Q: The target is a NUDIX hydrolase, with the sequence MSNAINGQLITHDSEGAIKRDYLYRVSIKALIYNDAGQILVVKEDGRPLWDLPGGGMDYGETFESALKRELYEEVGYKGNLRYQLFDASDEIYVERIDANQICFSCRVWTENFDFSAGVDADEVMFIDPEELRLQESESGAPIRYNVHLKWQKLCGANSLPTE

The starting binder is MTKEEVLQDLLRRLKEAMERFQPGGTVQDVQEFMMQLRKEQDKYGFDVKQFFKDFHEYLVENN

Predicted complex (target, then binder):
Amino acid sequence: MSNAINGQLITHDSEGAIKRDYLYRVSIKALIYNDAGQILVVKEDGRPLWDLPGGGMDYGETFESALKRELYEEVGYKGNLRYQLFDASDEIYVERIDANQICFSCRVWTENFDFSAGVDADEVMFIDPEELRLQESESGAPIRYNVHLKWQKLCGANSLPTE
Amino acid sequence: MTKEEVLQDLLRRLKEAMERFQPGGTVQDVQEFMMQLRKEQDKYGFDVKQFFKDFHEYLVENN
């Protein structure tokens, strides 16, 4: 029997008595750049702020299936993709679902940049990273700009021989 | 094991788990890791928020 709550998976049955503060909603966010180094962002229906594509992973999904589903639902993308998980962060208690959240950041490469607002989004576009930073500093929203910085830091540490 | 040794082991295990997730990791794998992390937190009293702040630095140092 599944005890999923808003994209979380329950790995033990009720006989094992799972504490609610051990339950996590698992989400994934996709970092996609165009050739100019701009970041793909979405505005979900009725929300005023840019966010990275992505959301909660459903019971039984792999990271790949969740990425494909979220990209289709939000930015209309149906093609192949390659991806690399590069961070796990942002444990935030989510009051609406009475659960903690862990968010995985994922660098995603797509076959093309033919994105459009899907059924779950009002707008889709590429913006400069600075625009994302300014939005987040002005609004106090969760910082998706840090996802960009973390990827850059890993690329610099990992092997780019300089400059 | 000391608290510091447990924390370093958990950071290593999370990095290794993320590498395994690439071909076929599931949400169940993530939930199992998080449950273990919280059980160790109860035992050793470390700060989970600080753990995740440290995790990125760990990835930079150990990539």
């Amino acid at each position: 029997m599944s005890n999923a709550i808003n994209g979380q998976l329950i790995t033990h049955d009720s006989e094992g008595a799972i504490k609610r503060d051990y339950l996590y909603r698992v989400s994934i966010k996709a970092l996609i750049y165009n050739d100019a180094g701009q970041i793909l962002v979405v505005k979900e229906d009725g929300r005023p702020l840019w966010d990275l594509p992505g959301g909660g992973m459903d019971y039984g999904e792999t990271f790949e299936s969740a990425l494909k589903r979220e990209l289709y639902e939000e930015v209309g993308y149906k093609g192949n993709l390659r991806y690399q998980l590069f961070d796990a962060s942002d444990e935030i208690y989510v009051e609406r679902i009475d659960a903690n959240q862990i968010c995985f950041s994922c660098r995603v490469w797509t076959e093309n940049f033919d994105f459009s607002a899907g059924v779950d989004a009002d707008e889709v576009m590429f913006i400069d990273p600075e625009e994302l930073r300014l939005q987040e500093s002005e609004s106090g929203a969760p910082i998706r700009y840090n996802v960009h910085l973390k990827w850059q830091k890993l690329c610099g540490a990992n092997s780019l021989p300089t400059e | 094991m000391t608290k510091e040794e447990v924390l370093q082991d958990l950071l290593r295990r999370l990095k290794e788990a993320m590498e395994r997730f690439q071909p076929g990791g599931t949400v169940q794998d993530v939930q199992e890791f998080m449950m273990q992390l919280r059980k160790e937190q109860d035992k050793y009293g470390f700060d989970v928020k600080q753990f995740f702040k440290d995790f990125h630095e760990y990835l930079v140092e150990n990539n």

A: Nothing here is measured in a lab: every structure and outcome is a computed prediction.

Q: Would valine in place of the binder's Phe55 hurt how it sticks to the target?

A: Yes, it's predicted to hurt badly. Phe55, in the third helix, rests against the target's Ala88. With valine the binder finds no reliable placement, suggesting that this spot needs the larger side chain.

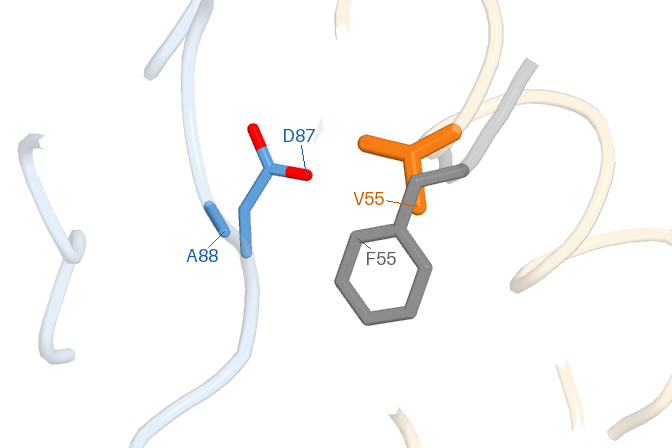
Valine in place of Phe55 near the target's Asp87 and Ala88, with the old side chain gray, the new one orange and target residues blue. Throughout, dashed lines are the polar contacts of just the one model drawn; the discussion ignores those that don't recur across predictions.

Q: Do arginine in place of Met18 and tyrosine in place of Lys49 render the binder less effective?

A: Yes, far less effective in the prediction, with no dependable pose. Met18, in the first helix, nestles against the target's Leu85, Phe86, Asp87 and Phe104, while Lys49 only grazes the target. A charge on that mostly greasy patch is the likelier problem.

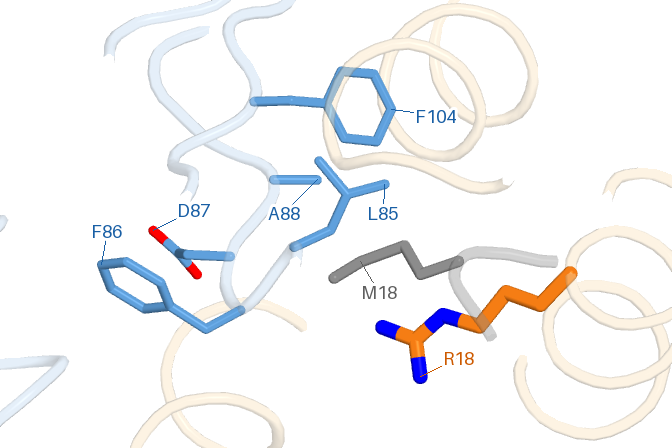
Arginine in place of Met18, overlaid on the earlier pose, near the target's Leu85, Phe86 and Phe104.

Q: Identify the impact of proline in place of Val30 and valine in place of Phe55.

A: Predicted binding strength falls sharply, and the pose is uncertain. Val30, in the second helix, sits against the target's Val26, Phe63 and Phe104. Proline could distort that helix, but Val55 is damaging enough alone.

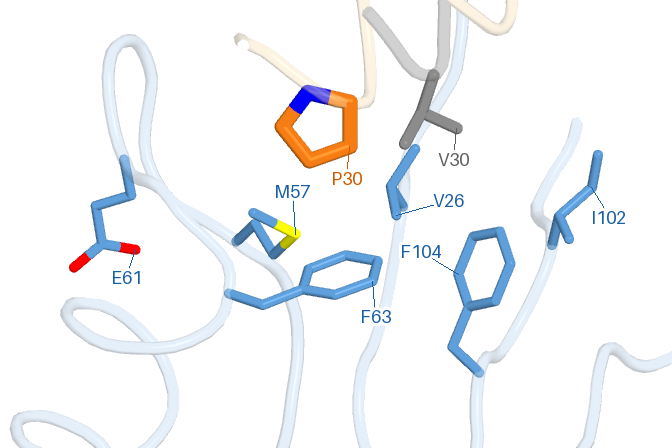
Proline in place of Val30 near the target's Val26, Phe63 and Phe104.

Q: Would lysine in place of Gln28 and glutamate in place of Asp42 hurt?

A: No, likely no real effect, so the starting design remains the incumbent. Gln28 only brushes the target here, and lysine makes no lasting contact. Glutamate gives up Asp42's salt bridge to the target's Lys19 and hydrogen bond to its Tyr22, so those links seem dispensable.

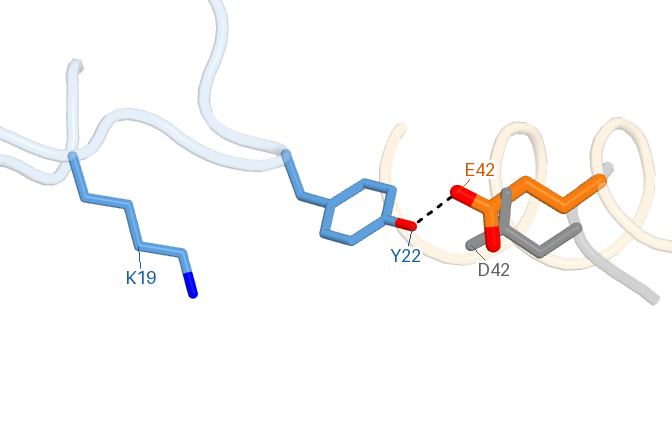
Glutamate in place of Asp42 near the target's Lys19 and Tyr22.

Q: Do leucine in place of Phe55 and arginine in place of Glu57 make the binder less effective?

A: Yes, it's predicted to be much less effective, with no convincing placement. The ring against the target's Ala88 goes, and a positive charge replaces the salt-bridge partner of the target's Lys153. Either could matter.

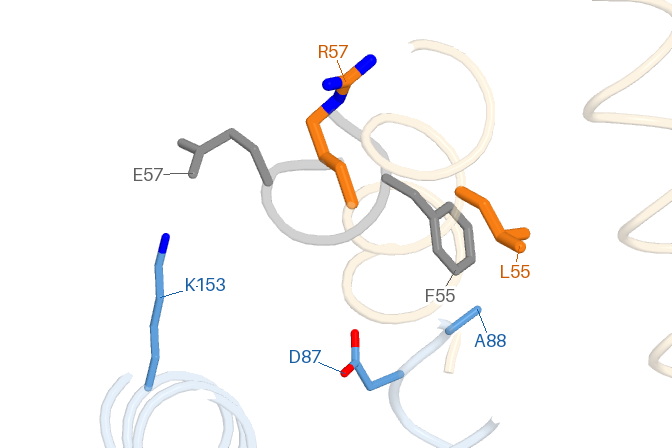
Leucine in place of Phe55 and arginine in place of Glu57 near the target's Ala88 and Lys153.

Q: What is the impact of isoleucine in place of Gln31 and asparagine in place of His56?

A: Computed binding strength drops steeply. Isoleucine cannot keep Gln31's hydrogen bond to the backbone of the target's Tyr24. Asparagine bonds to the target's Asp87 but abandons His56's packing against its Lys150 and Leu154. The two effects can't be separated.

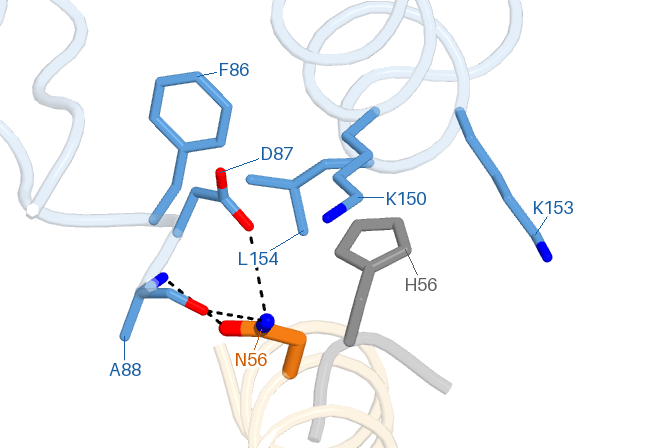
Asparagine in place of His56 near the target's Asp87, Lys150 and Leu154.

Q: Would asparagine in place of Arg38 and methionine in place of Phe52 hurt?

A: Yes, they're predicted to hurt. Arg38 lies against the target's Tyr22 and Tyr24, makes hydrogen bonds and pairs with its Glu91; short, neutral asparagine hardly reaches Tyr24. Methionine keeps Phe52's contact with the target's Ala88 but trades Ser89 and Ile102 for Asp90.

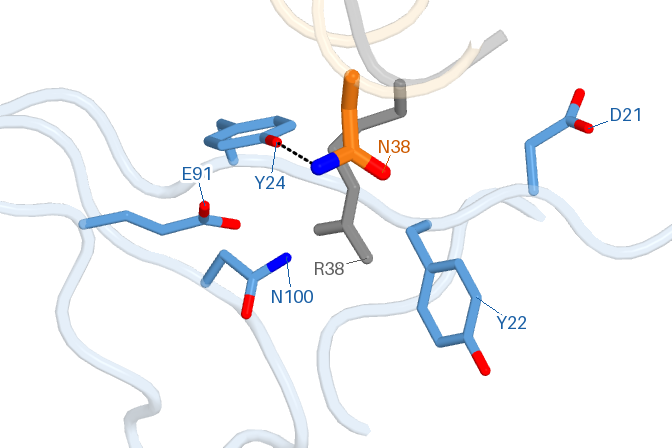
Asparagine in place of Arg38 near the target's Tyr22, Tyr24 and Glu91.

Q: Does tyrosine in place of Val48 render the binder less effective?

A: No, more effective by prediction, and this variant becomes the incumbent. Valine, in the third helix, touches the target's Glu91. Tyrosine instead packs against its Tyr24 and Asp90 and hydrogen-bonds to Tyr24. The added reach apparently outweighs losing the salt bridges from the binder's Arg38 and Glu57.

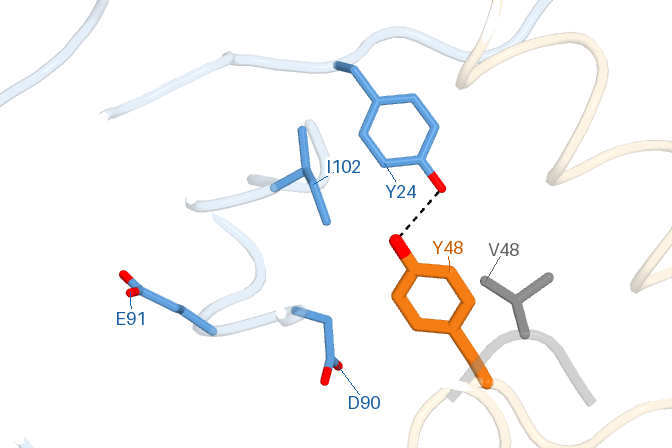
Tyrosine in place of Val48 near the target's Tyr24, Asp90 and Glu91.

Q: Identify the impact of proline in place of Tyr48 and tyrosine in place of Phe52.

A: Modelled binding strength decreases greatly, and the binder shifts. Proline loses the hold on the target's Tyr24 and may disturb the helix. Tyr52 bonds to the target's Tyr24 and Asn100 but leaves its Ala88 and Ile102, and contacts farther along the binder's helix slip.

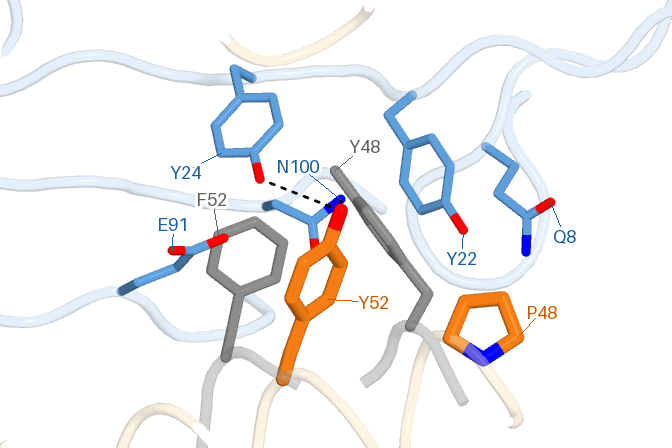
Proline in place of Tyr48 and tyrosine in place of Phe52, with the old binder overlaid on the new pose, near the target's Tyr24 and Asn100.

Q: Would aspartate in place of Gln28 hurt?

A: Yes, it's expected to hurt. In the incumbent, Gln28 leans on the target's Tyr59 and hydrogen-bonds to the backbone of its Gly60. Shorter aspartate keeps the packing but loses the bond.

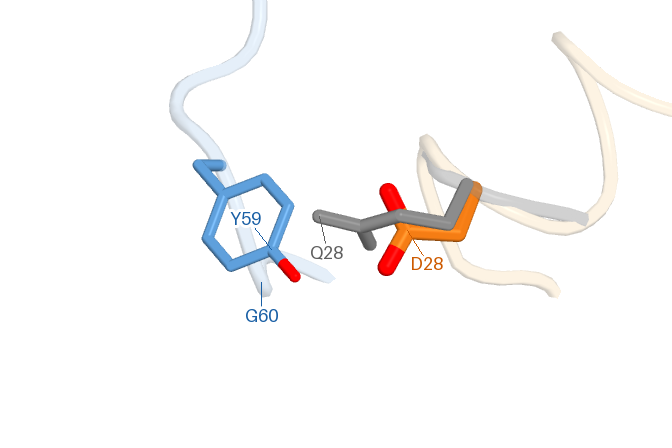
Aspartate in place of Gln28 near the target's Tyr59 and Gly60.

Q: Does phenylalanine in place of Gln28 leave the binder less effective?

A: Yes, less effective in the prediction. The ring packs against the target's Tyr59 and Gly60 but cannot supply the hydrogen bond. Together with aspartate, this suggests that packing alone is not enough on this loop.

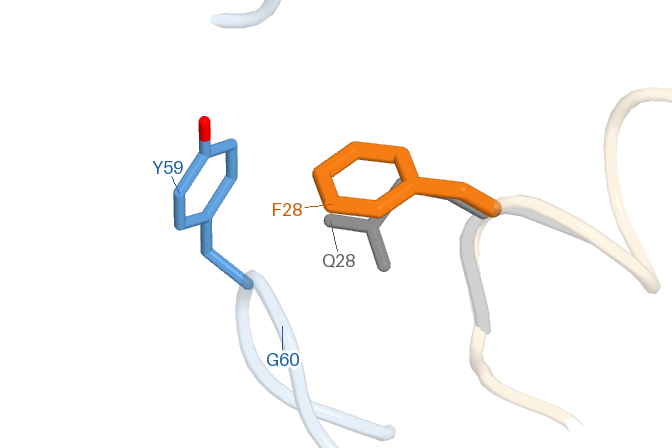
Phenylalanine in place of Gln28 near the target's Tyr59 and Gly60.

Q: How do glutamate in place of Gln28 and valine in place of Tyr48 affect binding?

A: Predicted strength decreases. Glutamate has glutamine's length but no amide hydrogen to donate, and it only skims the target's loop. Restoring valine undoes the earlier gain, leaving little contact with the target's Tyr24 and Asp90.

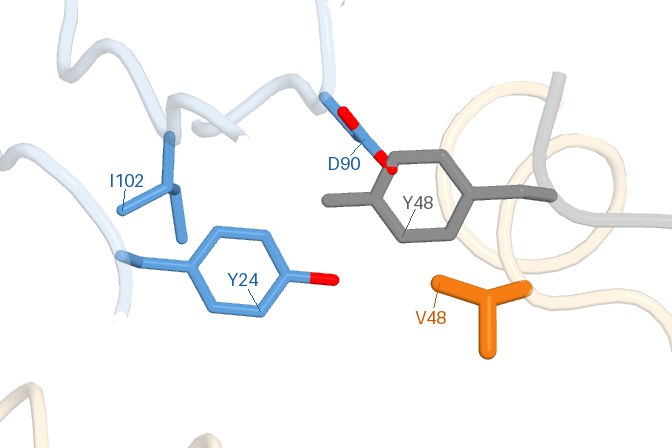
Valine in place of Tyr48 near the target's Tyr24 and Asp90.

Q: Would tyrosine in place of Gln22 and leucine in place of Glu57 hurt?

A: Yes, severely, the prediction says. Gln22 ties the first helix to the backbone of the target's Tyr83 and Leu85. Tyrosine keeps only the Leu85 bond, and the binder's Met18 and Phe21 lose some packing. Neither residue at 57 engages the target steadily, so Tyr22 is the likelier cause.

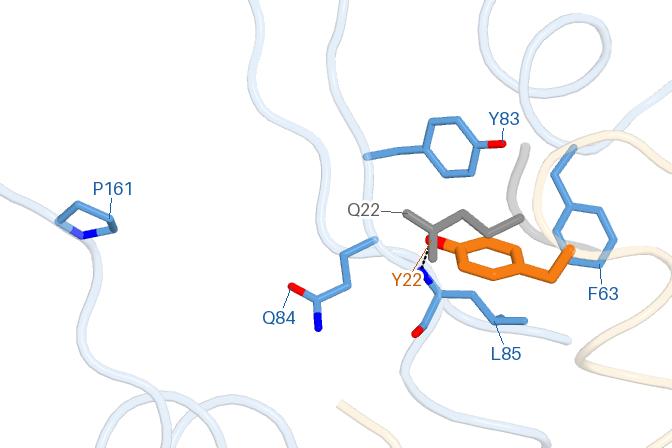
Tyrosine in place of Gln22 near the target's Phe63, Tyr83 and Leu85.

Q: Do aspartate in place of Lys49 and leucine in place of Phe55 render the binder less effective?

A: Yes, far less effective as modelled. Position 49 has little contact either way. Leucine still touches the target's Ala88, but the binder's Met18 comes away from its Leu85, Phe86 and Asp87 patch. Perhaps the ring at 55 helps seat the first helix.

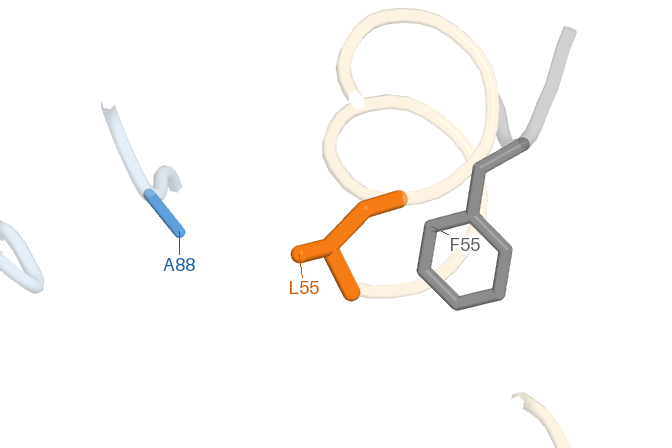
Leucine in place of Phe55, with the old binder overlaid on the new pose, near the target's Ala88.

Q: Identify the impact of valine in place of His56 and glutamate in place of Asn63.

A: Predicted binding strength plunges, with no trustworthy pose. His56 rests on the target's Lys150, while the terminal Asn63 scarcely meets the target. Small, branched valine is therefore the stronger suspect.

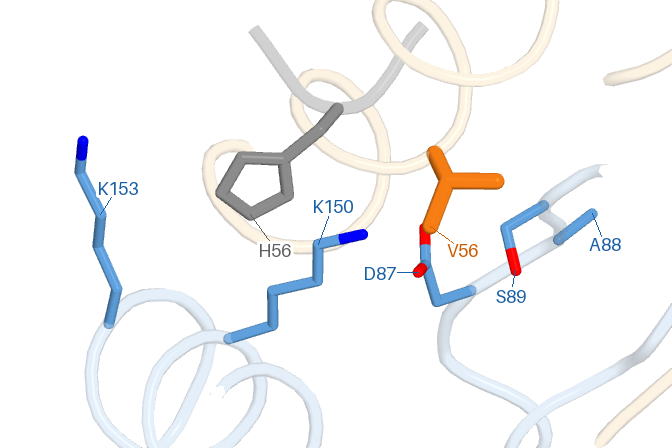
Valine in place of His56, overlaid on the earlier pose, near the target's Lys150 and Lys153.

Q: Would methionine in place of Gln41 and tyrosine in place of Phe52 hurt?

A: No, they should help, actually, and both pass into the new incumbent. Tyr52 keeps the ring against the target's Ala88, Ser89 and Ile102 and adds a hydrogen bond to its Glu91, which also regains its salt bridge with the binder's Arg38. Met41 only grazes that glutamate, so tyrosine probably contributes more. Its earlier poor showing may reflect the accompanying proline.

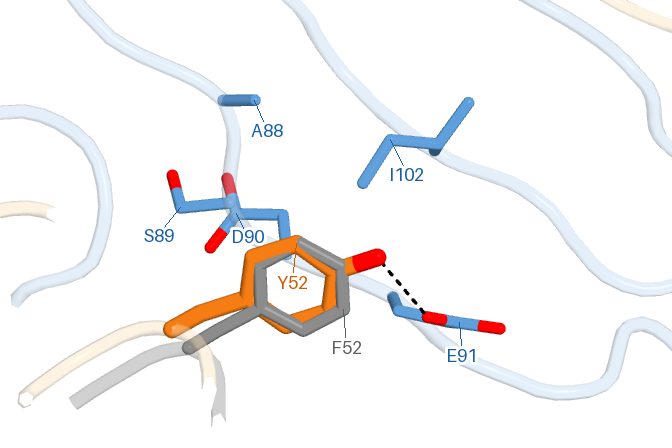
Tyrosine in place of Phe52 near the target's Ala88, Glu91 and Ile102.

Q: Do leucine in place of Gln28 and leucine in place of Tyr52 make the binder less effective?

A: Yes, it's predicted to be less effective. Leu28 loses the hydrogen bond to the target's Gly60. Leu52 loses the one to its Glu91, along with packing on Ala88 and Ile102. The binder's Arg38 salt bridge also breaks.

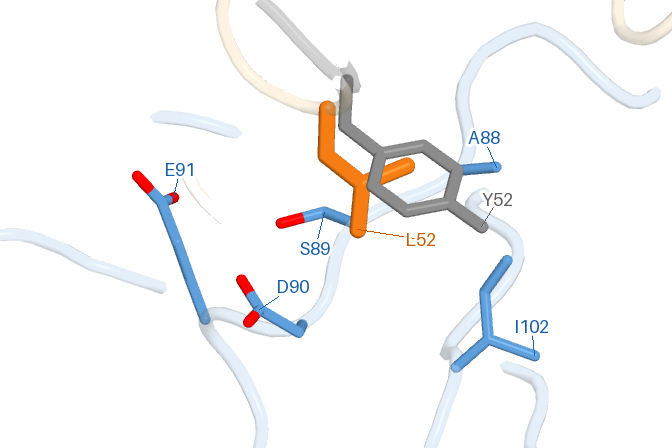
Leucine in place of Tyr52 near the target's Ala88, Glu91 and Ile102.

Q: What is the impact of glutamate in place of Pro23 and phenylalanine in place of His56?

A: Predicted binding strength increases, and the incumbent takes on both changes. Phenylalanine keeps histidine's contacts with the target's Lys150 and Leu154 and adds Lys153, plausibly because a larger nonpolar ring suits the lysines' hydrocarbon stems. Position 23 has no stable contact either way, though replacing proline might help the first helix.

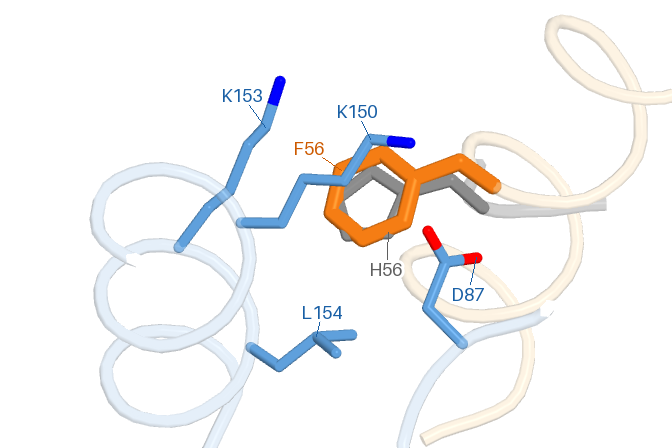
Phenylalanine in place of His56 near the target's Lys150, Lys153 and Leu154.

Q: Would methionine in place of Phe21 and arginine in place of Lys39 hurt?

A: No, likely no real effect, and the incumbent stays. Methionine covers the target's Phe63 and Phe104 as the ring does. Arginine adds packing on the target's Tyr22, without a net predicted gain for the pair.

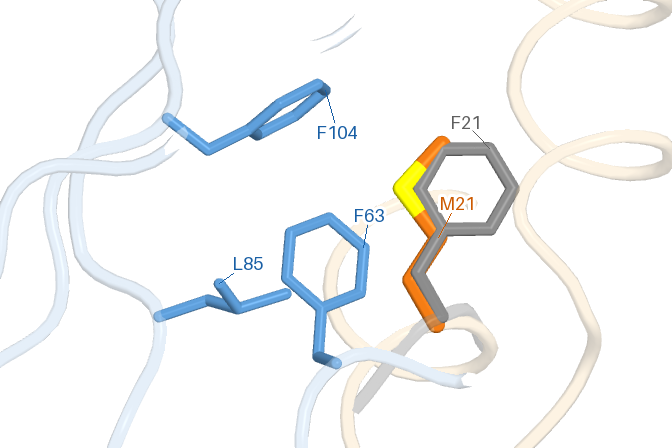
Methionine in place of Phe21 near the target's Phe63 and Phe104.

Q: Which design is best overall?

A: The one carrying Glu23, Met41, Tyr48, Tyr52 and Phe56, with a confidently modelled interface and far better predicted binding than the start: MTKEEVLQDLLRRLKEAMERFQEGGTVQDVQEFMMQLRKEMDKYGFDYKQFYKDFFEYLVENN

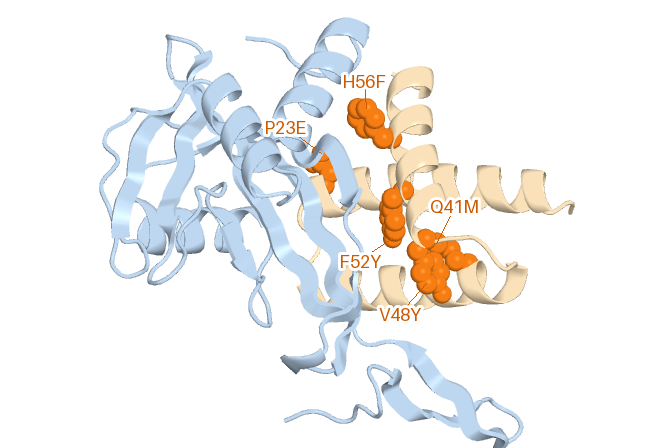
The final complex, with the target pale blue, the binder pale orange and side chains that differ from the start as orange spheres.

Q: What does this target want from a binder?

A: The predictions favor nonpolar side chains at binder positions 18, 21, 30 and 34, covering the target's Phe63, Leu85, Ile102 and Phe104. Around them, they favor the binder's Gln22, Gln28 and Gln31 bonding to target backbone, and its Arg38 reaching the target's Tyr24 and Glu91.

Along the third helix they favor rings: tyrosine at 52 beside the target's Glu91, phenylalanine at 56 against its lysine-bearing helix, tyrosine at 48 and phenylalanine at 55. The last two are supported by single changes, although neither is among the final model's main contacts.

Mostly on the evidence of paired changes, they argue against shrinking those rings, putting proline into the second or third helix, placing a charge at 18, or giving up the glutamines' backbone hydrogen bonds.